The target, an HD domain-containing protein from Actinomycetes: MTDVLVLPSGLLPDAILSITRTSESPPIAEHSIRSFLYARIRAAHEGTVADAQYREDLLFAACVLHDLGLGSLAQGRTRFEVEGADLAAALLTEHAVPAADVDQVWEAIALHSSHGIADRRGLLTYLTYTGVFMDAGRFTDGLDDGLLRQVRVAYPRPAGDRSVRDAIADHAARSEAAAPPYSIGAELLRQRRAEANTAN

The starting design, a 75-residue minibinder: RYRYRYSKEELLEIIERLMRSLSGMRTEAAKRARRFLRRLRKEVENGVIPDLSEIFAFLIEFEREYQRERRRRRR

Here is the predicted structure of the unmutated complex.
Amino acid sequence: MTDVLVLPSGLLPDAILSITRTSESPPIAEHSIRSFLYARIRAAHEGTVADAQYREDLLFAACVLHDLGLGSLAQGRTRFEVEGADLAAALLTEHAVPAADVDQVWEAIALHSSHGIADRRGLLTYLTYTGVFMDAGRFTDGLDDGLLRQVRVAYPRPAGDRSVRDAIADHAARSEAAAPPYSIGAELLRQRRAEANTAN
Amino acid sequence: RYRYRYSKEELLEIIERLMRSLSGMRTEAAKRARRFLRRLRKEVENGVIPDLSEIFAFLIEFEREYQRERRRRRR
């Protein structure tokens, strides 16, 4: 791979980018795109791009669609990870992606914030989880800083950006079902409420 | 089998959120999108419920038109 910033193209990749960019705020959409670029850099570094189970097309779908639950199409029916997975699965099914592939993407999105679980599942779920948290500064030891910098230059993340955290708390506040106990949504909503009480 | 269906009330909320995101945009793509969303809202209010695939198609076409318009302005 000679250019770390090249994105997959074609009917389905274009639809994936379009849905993410139109249904999510720009910081969240860019977070999702950076997650893919980081995951691919990681996969190349680990040599997993040569693994028979490596599917870059599914990695692109999982990473770029992973936060649909934080966008305008989500209704707060369940935790944002699962609601986003359901929306992604619907999009992929509409584009005739085979059911087994849809199931893999669904799992990767549903588990993307489940530390200690996602990293024990199949390759797609592992890479999706890892790429998402590379955008939070984790899992970058030993990687080429020049490649990571190219991603940040092309898709800047301002210091102190709370867009994803705020969106997770917003979603969790929409219903009890959106904030099940021991979810990241429940925790971030609790933190938000604690901060508001202290400021008062 | 992953089906995602909206109630009438949920669709009206989605339309409102999309209208807010387009508020103030003066591009031709945004003007067409607002006209489409206003017509869709009337249909939903009268009980004509679109499939999620129709919403996806709208968003994909809007993004395509919006990006094409931006690229022309940069040339």

The site is mostly helical. The binder's helix 3 lies against the target's A15, S18, I19, R21, T22, A90 and L91. Helix 1 meets the target loop from S72 to R77, and the binder's N-terminal loop reaches toward the target's E83, L87 and W106. All structures and outcomes here come from computational prediction and may not reflect real binding. Each design mutates the incumbent, the best binder so far.

## Design 1: R1G/E63R

The predicted effect of R1G/E63R on binding, judged against the incumbent, is a large reduction. The variant cannot be placed reliably on the target. Binder R1 has no stable contact to lose, but E63, in helix 3, hydrogen-bonds to target S18 and forms a salt bridge with target R21. Arginine would turn that attraction into repulsion, making E63R the likelier cause.

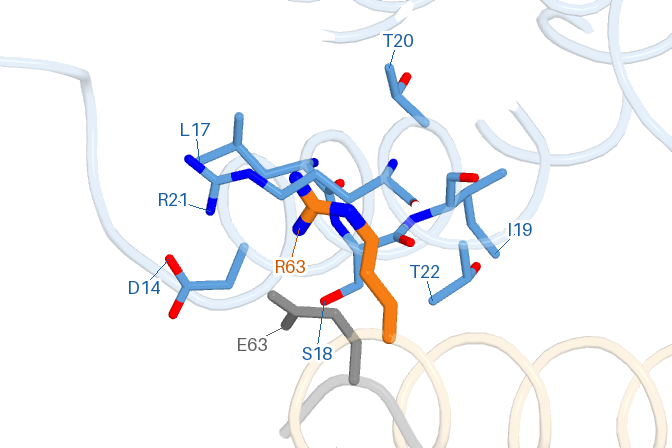
E63R overlaid on the incumbent's pose near target S18, R21 and T22, with the old side chain gray, the new one orange and target residues blue. These views use one predicted model apiece and draw its polar contacts as dashes; only those that persist from model to model count as bonds in the text.

## Design 2: R17K/L59F/F62M

Applied to this binder, R17K/L59F/F62M is predicted to be strongly detrimental. In helix 1, lysine loses R17's hydrogen bond to the target's A74 backbone and its contact with S72, yet stays near the positive target R174. Binder I14 also leaves target Q75. The helix 3 replacements keep their contacts, with F59 adding target S23, so the visible damage is along helix 1.

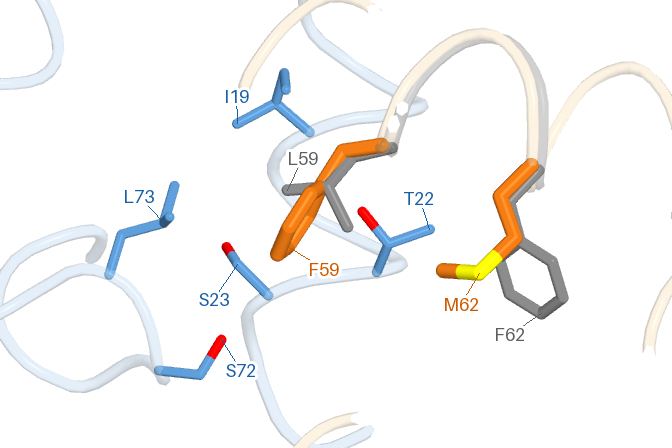
L59F and F62M beside target I19, T22, S23 and L73.

## Design 3: R5I/I14Y

R5I/I14Y is worth a look, because it sharply impairs predicted binding. No dependable pose emerges. Binder R5, in the N-terminal loop, bonds to target R77 through its backbone, which isoleucine could also do. I14, in helix 1, rests against target Q75, where a tyrosine ring may be too bulky, though the two mutations cannot be separated.

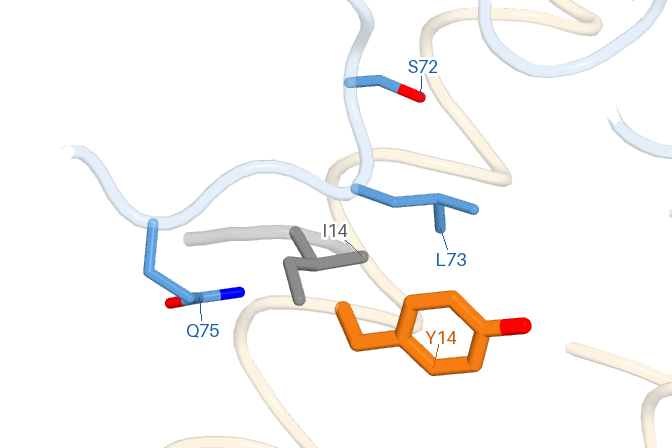
I14Y beside target S72, L73 and Q75.

## Design 4: Y4D/L59V

Modelled binding after Y4D/L59V is much weaker. The binder's loop residue Y4 lies against target R77, E83, D86 and L87 and hydrogen-bonds to E83; aspartate keeps none of this. In helix 3, valine still touches target I19 and T22 but no longer reaches L73. Binder R17 also loses its bond to target A74, and new packing by binder I14, L18 and L52 evidently does not compensate.

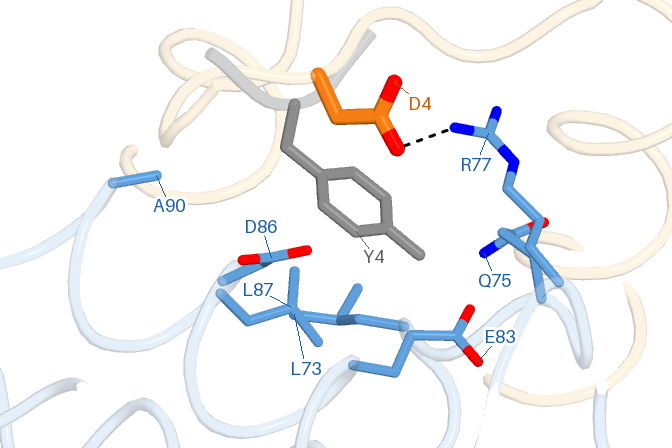
Y4D near target R77, E83, D86 and L87.

## Design 5: L18A/I60A

L18A/I60A renders the binder far less potent in the prediction. Its position on the target becomes uncertain. L18, in helix 1, only grazes target T22 and S72, whereas I60, in helix 3, covers target A15, S18 and I19. Alanine at 60 probably leaves that patch poorly filled, and trimming L18 could also loosen the binder's own core.

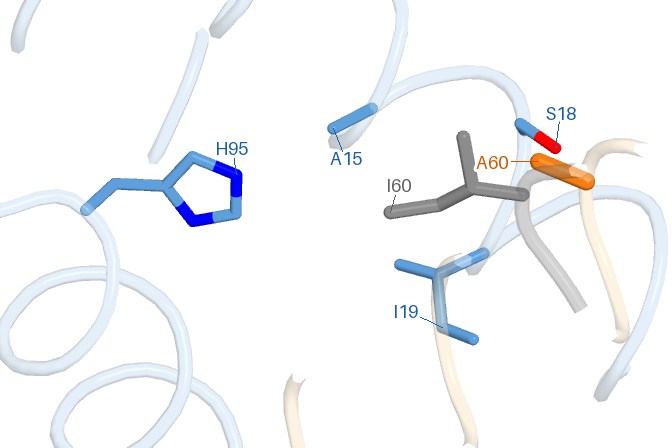
I60A beside target A15, S18 and I19.

## Design 6: R5G/R17L/F56V

Against the incumbent, the computed effect of R5G/R17L/F56V is a steep drop in binding. The model settles on no trustworthy arrangement. Binder F56, in helix 3, sits among target I19, L73, A90 and L91, a hydrophobic patch that valine may be too short to fill. Leucine cannot reproduce R17's side-chain hydrogen bonding, and glycine may slacken the N-terminal loop. Any of these could contribute.

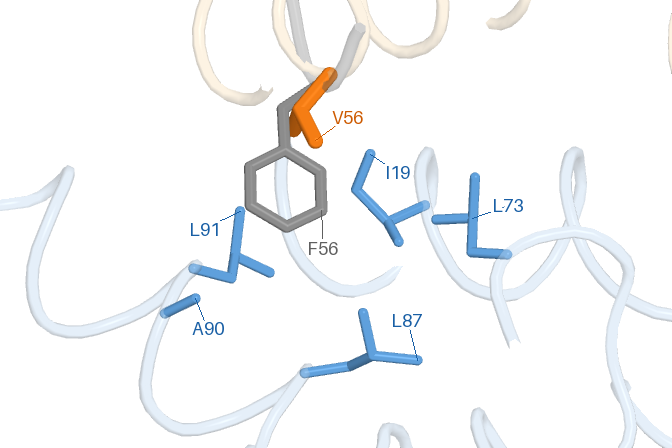
F56V overlaid on the incumbent's pose among target I19, L73, A90 and L91.

## Design 7: Y4D/E10S

Y4D/E10S is predicted to be roughly neutral for binding. Aspartate again gives up the tyrosine's contacts and now sits near the like-charged target D86. In helix 1, serine trades E10's salt bridge with target R77 for a hydrogen bond to target Q75, while binder I14, L18 and L52 find new packing. Since Y4D is tolerated here, L59V becomes the main suspect in design 4, unless E10S is compensating.

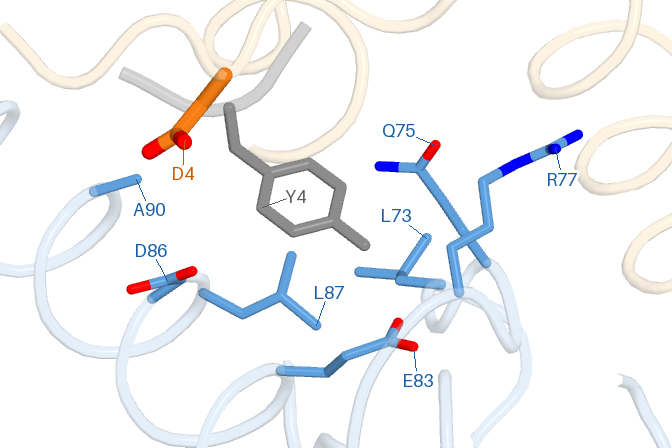
Y4D beside target E83, D86 and L87, with Q75 and R77 nearby.

## Design 8: Y2D/Y6F/E63R

Y2D/Y6F/E63R deserves a look, because it is expected to impair binding severely. The variant has no well-defined pose. The binder's loop residue Y2 contacts target A89, V102 and W106 and hydrogen-bonds to D103, which aspartate would tend to repel. Y6F removes the hydroxyl suited to bonding with the target's L73 backbone. E63R again sets a positive charge against target R21, and again it is not tested alone.

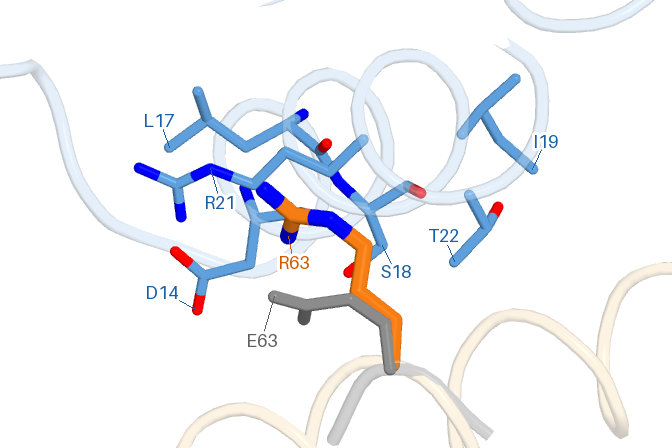
E63R overlaid on the incumbent's pose near target S18 and R21.

## Design 9: R5T/E63D

Predicted binding after R5T/E63D is stronger, and this design becomes the incumbent. Threonine preserves the backbone bond to target R77. Aspartate keeps glutamate's hydrogen bond to target S18, its contact with T22 and its salt bridge with R21. The visible gain is binder Q67 settling against target R21. A shorter acid may let helix 3 sit more snugly, but the contacts do not reveal which mutation helps.

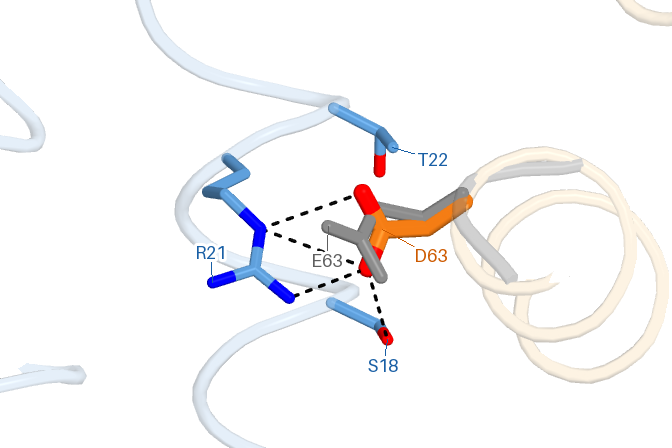
E63D beside target S18, R21 and T22.

## Design 10: S21Q/L22Y/F56Y

S21Q/L22Y/F56Y makes the binder more potent in the model, and all three mutations carry forward. Binder S21 and L22, in helix 1, have no lasting contacts in the previous incumbent. The longer glutamine hydrogen-bonds to target S72 and the backbone of target T22 and E24, and touches S23. Binder Y22 lies against target T22 and bonds to its backbone.

Binder Y56 loses target A90 but keeps I19, L73 and L91, adding a hydrogen bond to the L87 backbone. Each mutation engages exposed target backbone, a plausible shared reason for the gain.

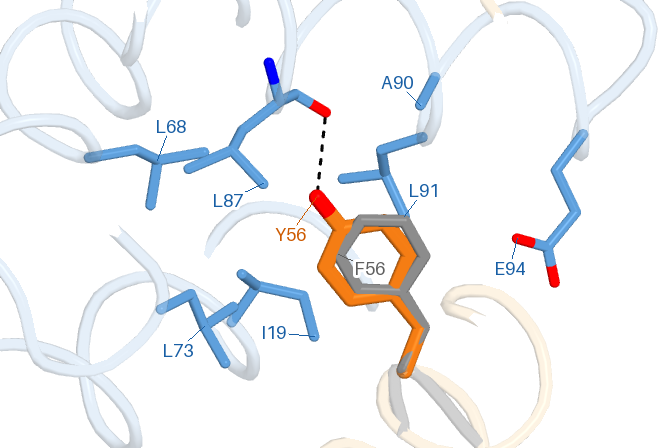
F56Y among target I19, L73, L87 and L91.

## Design 11: Y2E/Q21T/I60Y

Judged against the new incumbent, the predicted effect of Y2E/Q21T/I60Y is a large loss of binding. No convincing complex is found. Glutamate replaces binder Y2's ring with an acid near target D103. Threonine is probably too short for binder Q21's hydrogen bonds, and tyrosine at 60 may crowd target A15, S18 and I19. The blame cannot be divided.

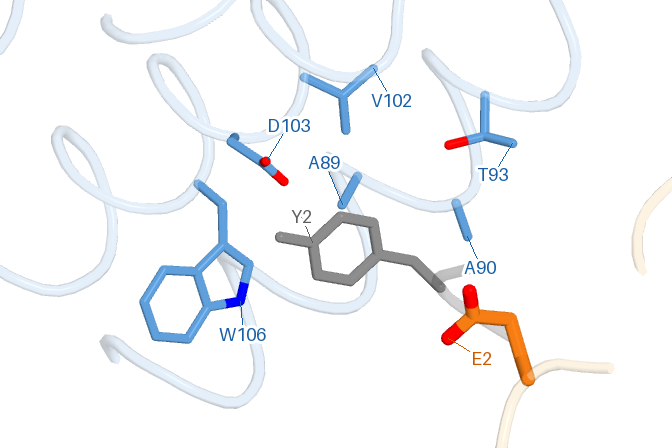
Y2E overlaid on the incumbent's pose near target V102, D103 and W106.

## Design 12: R32D/N46R/E61S

Applied to the incumbent, R32D/N46R/E61S is predicted to be about neutral. Binder positions 32 and 46, in helix 2, and 61, in helix 3, make no persistent target contact before or after. That probably explains why even a charge reversal is tolerated. The incumbent stays.

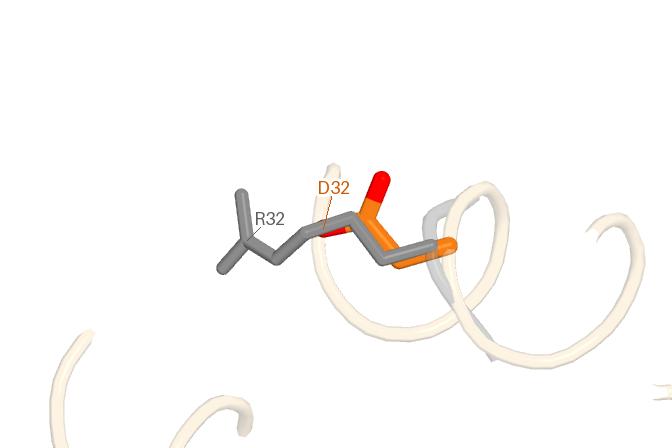
R32D, with no target residue close enough to be drawn.

## Design 13: Y6F/Y56L/I60V

Y6F/Y56L/I60V merits attention, because it hardly moves predicted binding. Binder F6 keeps target Q75 but loses the bond to the L73 backbone. Binder L56 retains target I19 and L91 while giving up L73 and the bond to L87, and V60 keeps all of isoleucine's partners. Hydrophobic coverage seems to suffice here without either hydroxyl, which also cautions against crediting F56Y for design 10. The incumbent is unchanged.

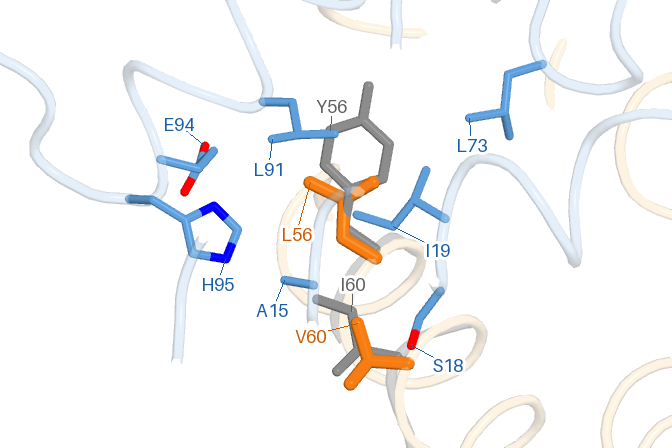
Y56L and I60V beside target A15, S18, I19 and L91.

## Design 14: Y4N/R17H/D63E

Computed binding after Y4N/R17H/D63E is far weaker. Asparagine abandons Y4's contacts and just brushes target A90. Histidine loses R17's bonds to the backbone of target G71 and A74, and binder Q21 slips from target S23 and E24. Binder E63 misses both the hydrogen bond to target S18 and the salt bridge with R21. Glutamate makes both in the starting design, so this may reflect a wider shift of the binder.

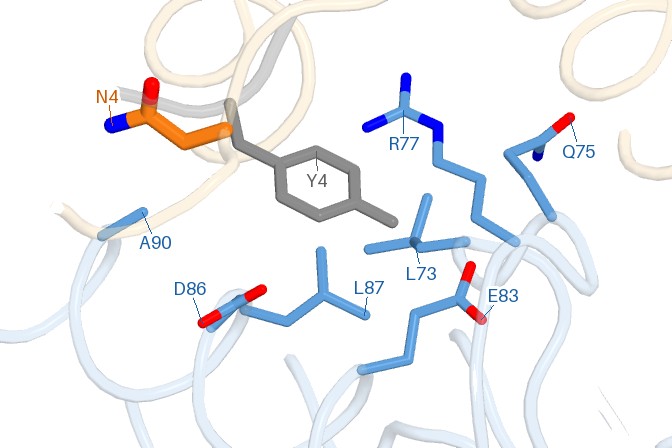
Y4N near target E83, D86, L87 and A90.

## Design 15: L18V/Y22K

L18V/Y22K renders the binder much less potent, as modelled. Valine only skims target S72, where leucine rests in the incumbent. Lysine loses binder Y22's bond to the target's T22 backbone and most of its packing. The unmutated binder Q21 also loses target S23 and its backbone bonds to T22 and E24, suggesting that its neighbours in helix 1 hold it in place.

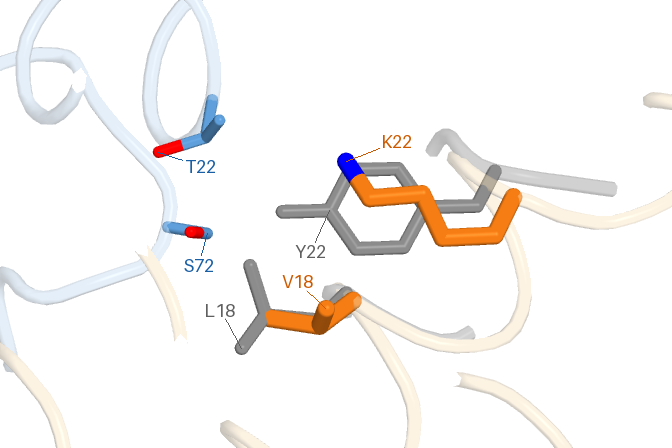
L18V and Y22K beside target T22 and S72.

## What the target wants

The best binder is design 10, which carries R5T/S21Q/L22Y/F56Y/E63D and is predicted to bind far better than the start, with a confidently modelled interface: RYRYTYSKEELLEIIERLMRQYSGMRTEAAKRARRFLRRLRKEVENGVIPDLSEIYAFLIEFDREYQRERRRRRR

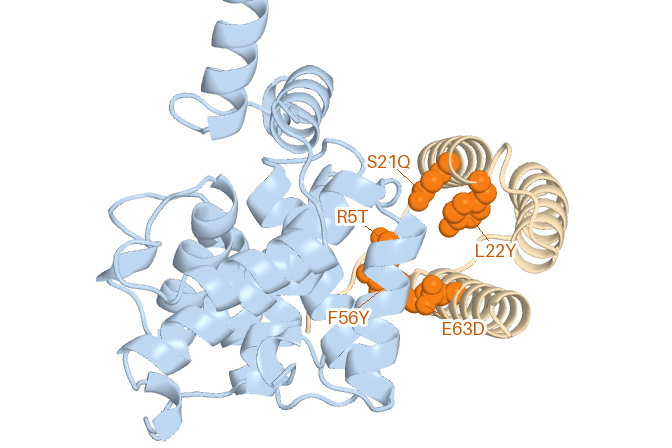
The final complex, with the target pale blue, the binder pale orange and the side chains that differ from the start as orange spheres.

Because mutations always come in groups, individual preferences are inferences. On the binder's helix 3, the predictions favor hydrophobic side chains against the surface around target I19: tyrosine, phenylalanine or leucine at 56, leucine at 59, and isoleucine or valine at 60. Position 63 suits an acid facing target S18 and R21, with aspartate in the best design.

On helix 1, they favor side chains that reach and hydrogen-bond to the target's backbone: R17, Q21 and Y22, supported by I14 and L18. In the binder's N-terminal loop, Y2 is worth keeping against target V102, D103 and W106, while Y4 and the hydroxyl of Y6 can be spared in some combinations.

The changes to avoid, going by the predictions, are a positive charge at binder position 63, an acid at 2, replacing R17, shrinking 56 or 59 to valine, and putting alanine or tyrosine at 60. Binder positions 32, 46 and 61 appear free to vary.